Nanobody mutations against a Ribonuclease P protein component

Target, Ribonuclease P protein component from the Parcubacteria group: MLNAINRLTKKRDIQAVFKKGRWQDAPFLTIKFLLSQGHASRFCFSISNKVSKLAIKRNLIKRRLRHAIRELLPQIKIGYDVVAIVKPEIIKASYQEIEQALEQALRQAGLLSC
Starting nanobody (VHH): QVQLQESGGGLVQAGGSLRLSCAASGTSISDYSAGWYRQAPGKEREFVAAISYDGPTNYADSVKGRFTISRDNAKNTVYLQMNSLKPEDTAVYYCAVIKWDIDDLTEYRYWGQGTQVTVSS

Here is the predicted structure of the unmutated complex.
Amino acid sequence: MLNAINRLTKKRDIQAVFKKGRWQDAPFLTIKFLLSQGHASRFCFSISNKVSKLAIKRNLIKRRLRHAIRELLPQIKIGYDVVAIVKPEIIKASYQEIEQALEQALRQAGLLSC
Amino acid sequence: QVQLQESGGGLVQAGGSLRLSCAASGTSISDYSAGWYRQAPGKEREFVAAISYDGPTNYADSVKGRFTISRDNAKNTVYLQMNSLKPEDTAVYYCAVIKWDIDDLTEYRYWGQGTQVTVSS
């Protein structure tokens, strides 16, 4: 669903975002973000067992977040590594609320091109 | 493990100032980022201000230029200086500290109990 060039997957790169990145709080999630050397922005979603112990539910949340990022991608500045750290409250959220929260976080962080 | 206690709230006239304090115990918060949030009756809790463990600050648009977040790691305390207060600033103000664990890629967040701020016209 999200193209491979937009996936943040290497542990050292994810850890760099946690260590050196800036952060922006939002409903349902926190984003951490770091300007990287790459040409495309890359995204990782961290969903712990504290959010849900059921893998099926965590995978559903991850799919919704990926879809929301794909819809926003034309507006997102290039060159950032981003980790979305999910809060437990996301279980009660609609897809539209998740997309709006993610857009708000990206905008407040200065990661949108408008 | 981390316990937070807010203080410094109260009743103040519009245009006045208050300074909120958030004293942490149980562990040093020097490695934590911190934030202030507020909740008016019947409304959702909203972000006010944040300060990262390494210094940078961020503010909600509604408070930019009027509020200043700061920290004193030696006193294990986070502050919110609130100037030019307006009636719409009336809310319960909550302190939070946040730490991200690089090994398990998770967020640890601890909340205070809140302190009431009431701004009269």

Both chains are numbered sequentially as shown, not by an antibody scheme. Every structure and every outcome below is computed; nothing here has been measured at the bench, and whether any of these designs binds is unknown.

In bacteria, this protein helps a catalytic RNA trim precursor tRNAs. The modelled site centers on W23, an exposed aromatic residue on a strand of the target. Around it lie a helix carrying K11, I14, Q15 and F18, and strands carrying R22, D25, T30, K32, S46 and I85. K87 sits in a nearby loop. The site therefore mixes greasy surface with several positive charges and one notable negative charge, D25. In the starting design, CDR1 and CDR2 cover W23 and R22. CDR3 runs across F18 and T30, with W100 and L105 supplying much of its hydrophobic contact and R109 pairing with D25.

Each candidate below is built from the incumbent, the best-ranked design at that point, and compared with it.

1. The first candidate carries I102S, in CDR3. It scores above the starting design and becomes the incumbent, so S102 is carried forward. The old isoleucine rests against the target's Q15. The serine stays there, also meets K19, and adds a hydrogen bond from its own backbone to Q15. A small polar side chain probably suits these polar neighbors better than a greasy one. The gain outweighs some losses elsewhere, including binder Y53's hydrogen bond to the backbone of K19.

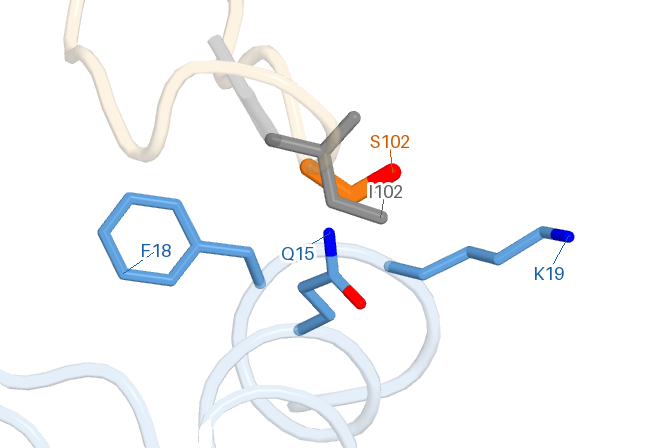
Close-up of I102S, with the old side chain in gray, the new one in orange and target residues Q15, F18 and K19 in blue. Throughout, dashed lines are the polar contacts of just the one model drawn; the text follows the consensus of the predictions, so the two can differ.

2. Next come Y53W in CDR2 with T106W, E107F and R109S in CDR3. This candidate scores far below the incumbent, which stays. Before the change, R109 forms a salt bridge with the target's D25 and a hydrogen bond to T30, while E107 also bonds to T30. Y53 and T106 make only slight contact. The model settles on no reliable placement for the new version, so its contacts cannot be read. Serine carries no charge to pair with D25, which may contribute, but four mutations arrive together and none can be singled out.

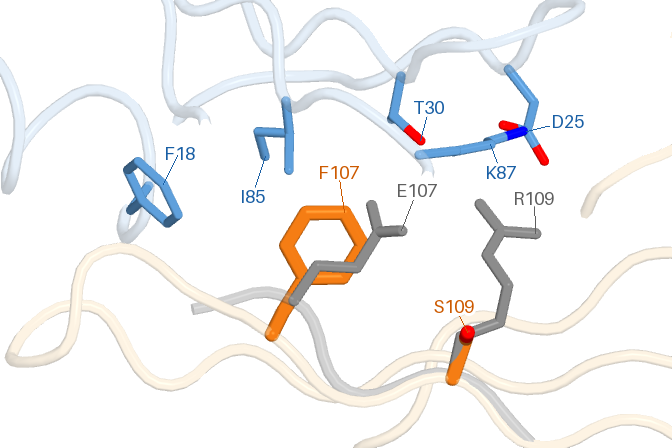
Close-up of E107F and R109S, with the variant laid onto the earlier design's pose, near target residues F18, D25, T30, I85 and K87.

3. The mutation here is I98V, in CDR3. Predicted affinity falls, and the incumbent keeps I98. Both side chains pack against the target's W23, and no other contact changes. Valine is slightly smaller, so it may fill the space less well, though the contacts alone do not settle the matter.

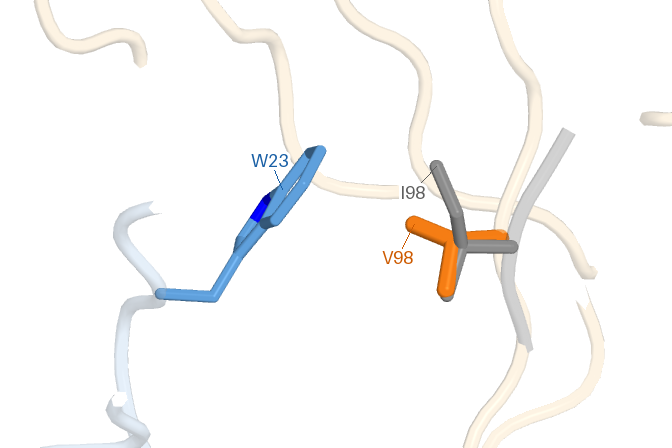
Close-up of I98V beside target residue W23.

4. Four CDR3 mutations are combined in this candidate: K99R, W100F, E107A and R109K. It scores far below the incumbent and is set aside. Residue 99 has no steady contact in either version. F100 still covers F18, W23 and K32 on the target, and reaches T30 and I85 as well. The hydrogen bonds from E107 and R109 to T30 both disappear, although K109 keeps the salt bridge with D25. Losing that polar grip on T30 is a plausible cost, but the grouping hides each mutation's share.

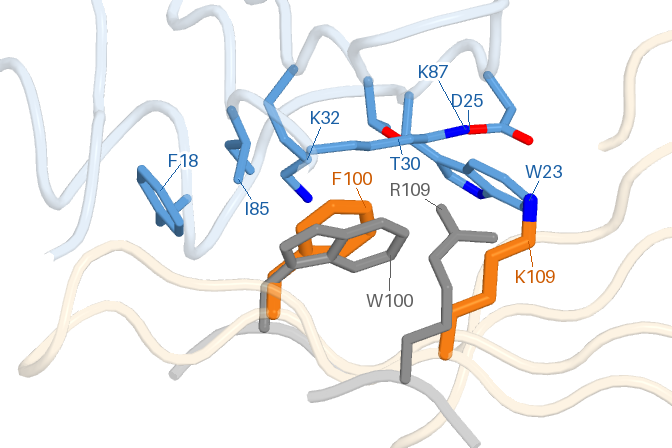
Close-up of W100F and R109K near target residues F18, W23, D25, T30, K32, I85 and K87.

5. This candidate changes A34G in CDR1 and A50Y, I51V and S52N in CDR2. Its predicted affinity falls below the incumbent's, so none of the four is kept. On paper the contacts look respectable: Y50 still packs on the target's W23 and adds a hydrogen bond to its backbone, and N52 keeps the bond that S52 made to W23. Elsewhere, binder D54 loses its salt bridge with R22. Tyrosine is much larger than alanine and may push the surrounding loop out of place, but the group does not isolate it.

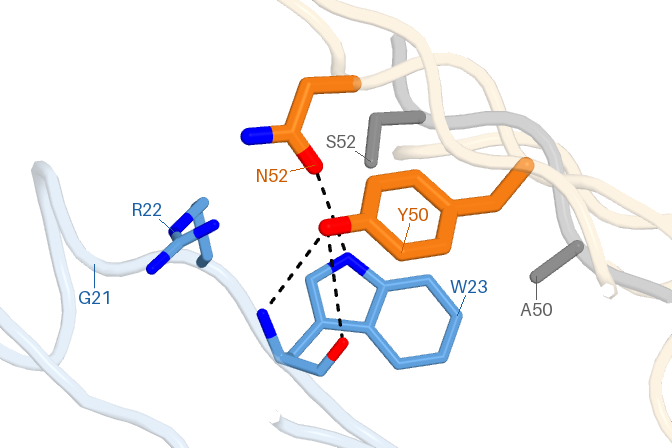
Close-up of S52N and A50Y near target residues G21, R22 and W23.

6. S33A, in CDR1, is tested alone. It scores below the incumbent, and S33 remains. Serine and alanine both pack on the target's W23, and the variant even gains contacts through P56 and W100 of the binder. The listed contacts do not explain the drop.

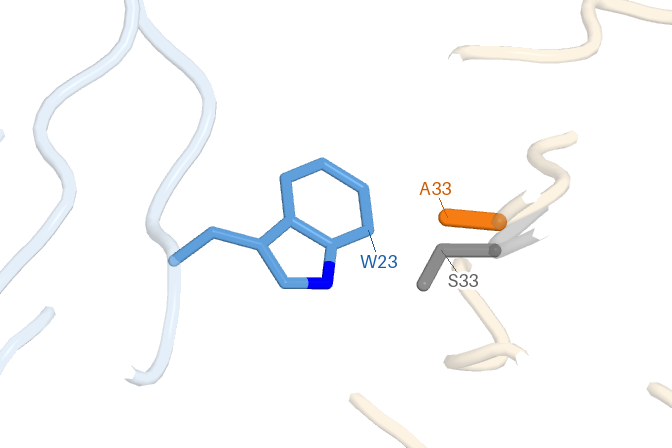
Close-up of S33A beside target residue W23.

7. Y53E and P56G in CDR2 are joined by D103E and E107A in CDR3. The candidate scores above the incumbent and replaces it, so all four mutations are carried forward. Y53 only grazes the target's K19, whereas E53 forms a salt bridge with K32. D103 sits near K11 without a firm contact, and E103 reaches it with a second salt bridge. In exchange, E107's hydrogen bond to T30 and D54's salt bridge with R22 are lost, while G56 touches R22 as lightly as P56 did. Acidic side chains facing lysines are the likeliest source of the gain, although the four mutations are not separated.

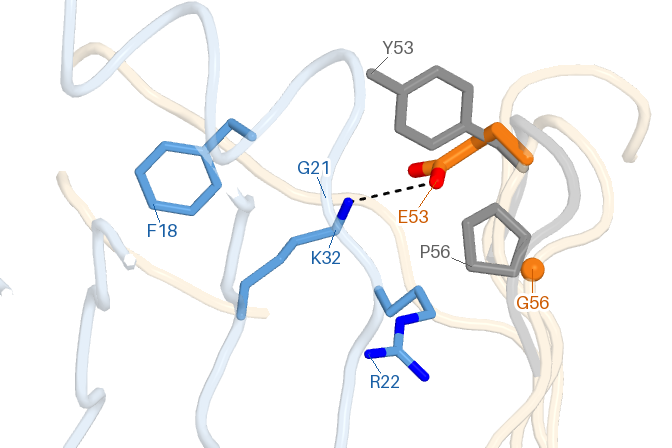
Close-up of Y53E and P56G near target residues F18, G21, R22 and K32, with the old binder laid onto the new pose.

8. W100F now appears by itself in CDR3. Its score is level with the incumbent's, which stays, along with W100. Either aromatic ring packs on the same target residues: F18, W23, T30, K32 and I85. An aromatic side chain seems to be what matters here, more than the extra size of tryptophan. The salt bridge from E103 to K11 vanishes in this model without any change in rank, a hint that it is not essential.

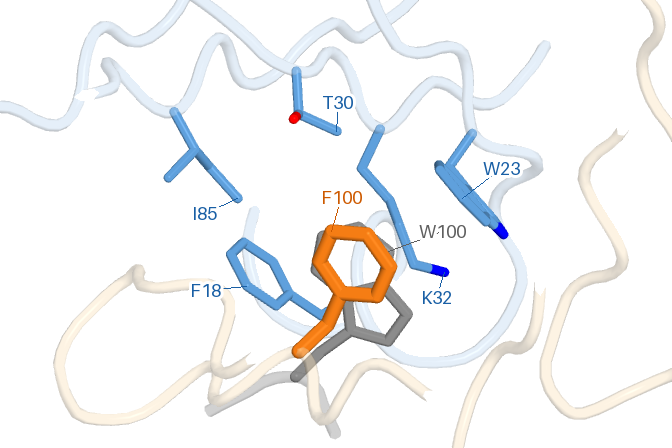
Close-up of W100F near target residues F18, W23, T30, K32 and I85.

9. The mutation is G35K, in CDR1. Predicted affinity falls steeply, and the incumbent retains G35. This glycine lies right beside the target's W23 and just brushes it. With lysine there, the model finds no dependable pose. A long, charged side chain probably has no room in such a tight spot.

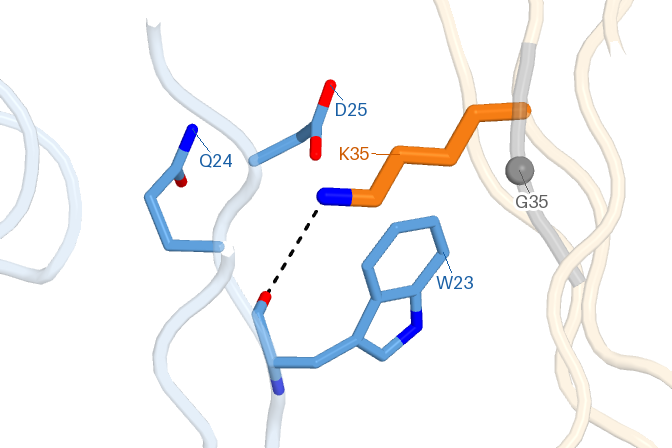
Close-up of G35K near target residues W23, Q24 and D25.

10. A34G, in CDR1, is tried alone. The result is a tie in rank, so A34 is kept. The backbone at this position hydrogen-bonds to the target's W23 before and after the change. Since that bond does not rely on the side chain, it makes sense that losing alanine's methyl group matters little.

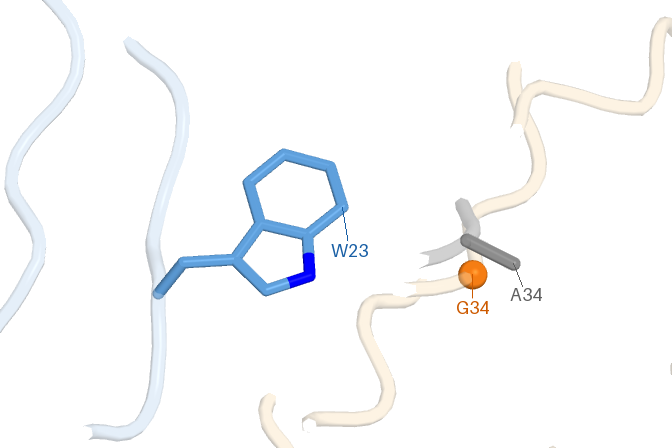
Close-up of A34G beside target residue W23.

11. N58W and Y59R in CDR2 are paired with S102G and L105E in CDR3. The candidate scores far below the incumbent and is dropped. L105 packs on the target's F18 and S46 and bonds to S46 through its backbone; E105 gives up all of this and lies against S48 instead. G102 loses touch with Q15 and F18, W58 moves from F33 to G21 and R22, and the whole binder shifts. A charged glutamate is a poor match for greasy F18, which may be part of the problem, but the other three mutations could share the blame.

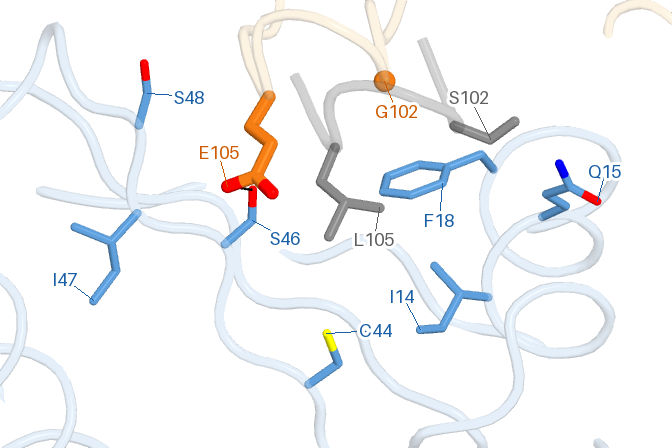
Close-up of L105E and S102G near target residues I14, Q15, F18, C44, S46, I47 and S48.

12. This candidate holds A34V in CDR1, A50I in CDR2, and S102T and A107F in CDR3. It ranks far below the incumbent, which is unchanged. The residues being replaced are small ones lying close to the target: A34 and A50 at W23, S102 at Q15 and F18, and A107 at the edge of I85. No trustworthy pose emerges for the variant. All four mutations add bulk, so crowding is a reasonable suspicion, with no way to tell which one matters most.

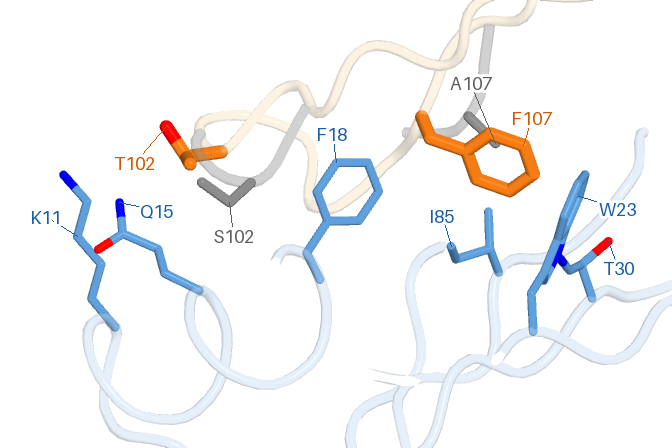
Close-up of A107F and S102T near target residues K11, Q15, F18, W23, T30 and I85.

13. S33A returns in CDR1, this time on the newer incumbent. The two designs score about equally, and S33 stays. Both side chains pack on the target's W23, while S102 loses its contact with Q15. The same mutation lowered the score in the earlier background, so its effect appears to depend on the rest of the design; the contacts do not show why.

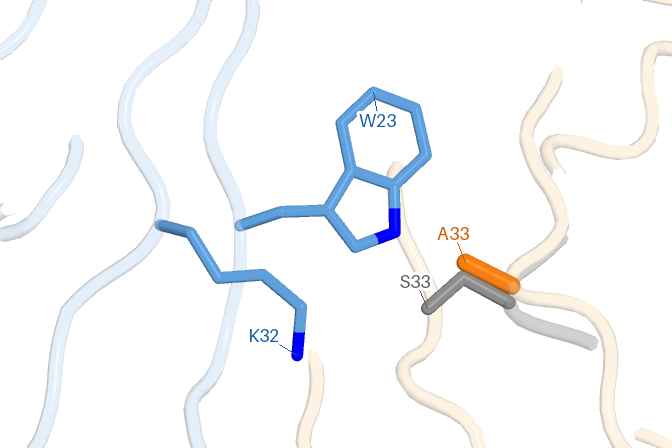
Close-up of S33A near target residues W23 and K32.

14. Here A34V in CDR1 and S52R in CDR2 are combined with D104K and T106P in CDR3. Predicted affinity drops sharply, and nothing is carried forward. S52 lies lightly against G21, R22 and W23 of the target, and D104 and T106 make similarly light contact. The variant gets no reliable pose. Two of the changes introduce positive charge, one of them next to the target's R22, where repulsion is likely; the mutations are not tested separately.

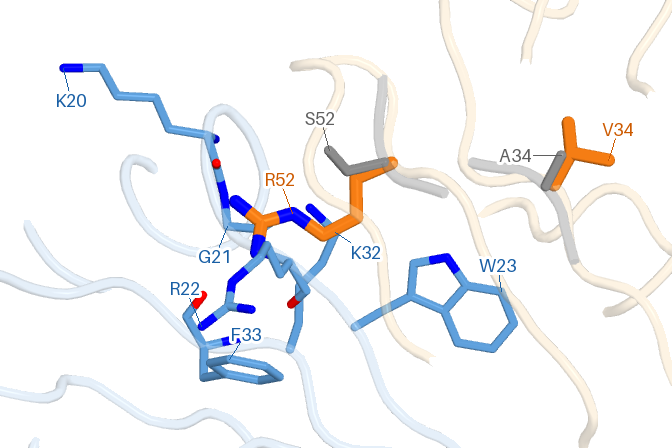
Close-up of S52R and A34V, with the variant laid onto the earlier design's pose, near target residues K20, G21, R22, W23, K32 and F33.

15. A34N, in CDR1, is a single change. It neither gains nor loses rank, and A34 is retained. Asparagine gives up the backbone hydrogen bond to the target's W23 and only skims that residue, while binder K64 picks up a hydrogen bond to the backbone of Q108. The new bond may offset the lost one.

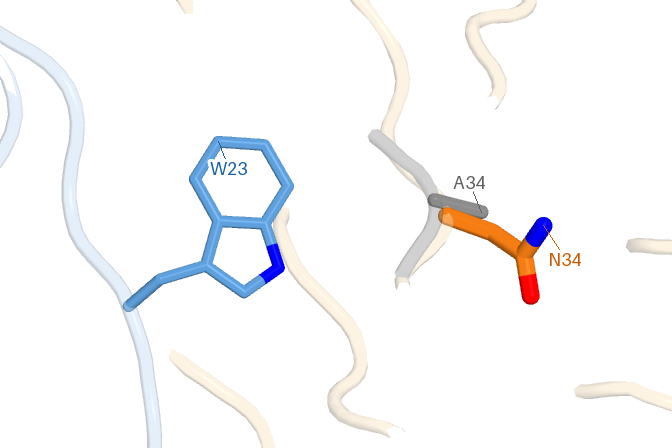
Close-up of A34N beside target residue W23.

16. S33A in CDR1 is combined with I98V, W100F and Y108T in CDR3. The candidate scores above the incumbent and takes its place, with all four mutations kept. A33 and V98 still pack on the target's W23, and F100 covers the same five residues as W100. Residue 108 has no steady contact in either form. Elsewhere, N58 gains a hydrogen bond to the backbone of W23, and A107 now packs on I85. These gains may help, but they come from residues that were not mutated. In earlier backgrounds, S33A and W100F had each been neutral or, for S33A, once harmful, and I98V alone had scored lower, so the improvement belongs to the combination.

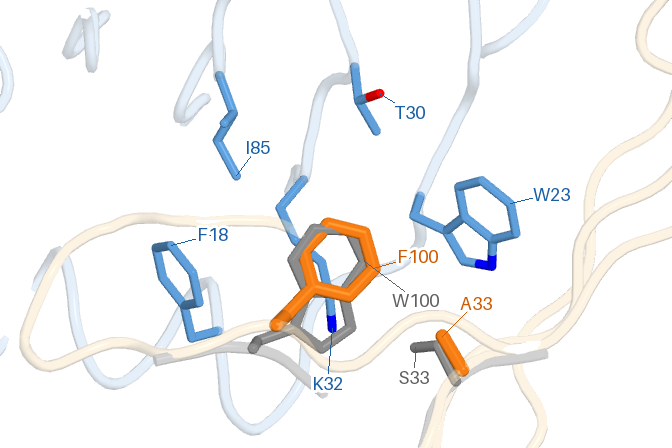
Close-up of W100F and S33A near target residues F18, W23, T30, K32 and I85.

The candidate from paragraph 16 is the best overall, and it ranks far above the starting design: QVQLQESGGGLVQAGGSLRLSCAASGTSISDYAAGWYRQAPGKEREFVAAISEDGGTNYADSVKGRFTISRDNAKNTVYLQMNSLKPEDTAVYYCAVVKFDSEDLTATRYWGQGTQVTVSS

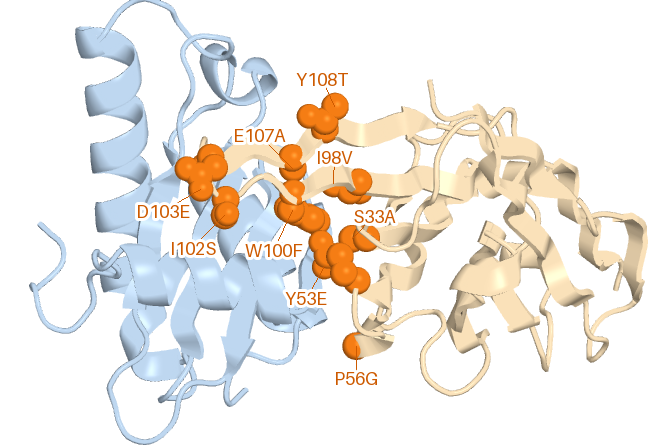
The whole final complex, with the target in pale blue, the binder in pale orange and the side chains that differ from the start shown as orange spheres.

What this target wants from a binder

The predictions favor a binder that closes snugly around W23. Small residues suit positions 33, 34 and 50, and glycine suits 35. Position 34 tolerates glycine or asparagine, while valine there appears only in failed groups. Position 98 wants a compact aliphatic residue; whether isoleucine or valine is better seems to depend on the background.

Position 100 needs an aromatic ring to span F18, W23, T30, K32 and I85, and phenylalanine does as well as tryptophan. Leucine at 105 fits F18 and S46, and serine at 102 suits the area around Q15. Arginine at 109 pairs with D25 and can also reach T30, despite lying near the like-charged K87. Its replacements did badly, though always in company.

An acid at position 53 is favored for its salt bridge with K32, with the caveat that it arrived alongside other mutations. The contact from position 103 to K11 looks optional. What to avoid is bulk or a long charged side chain pressed against W23, and probably added positive charge near R22 or a negative charge in place of L105.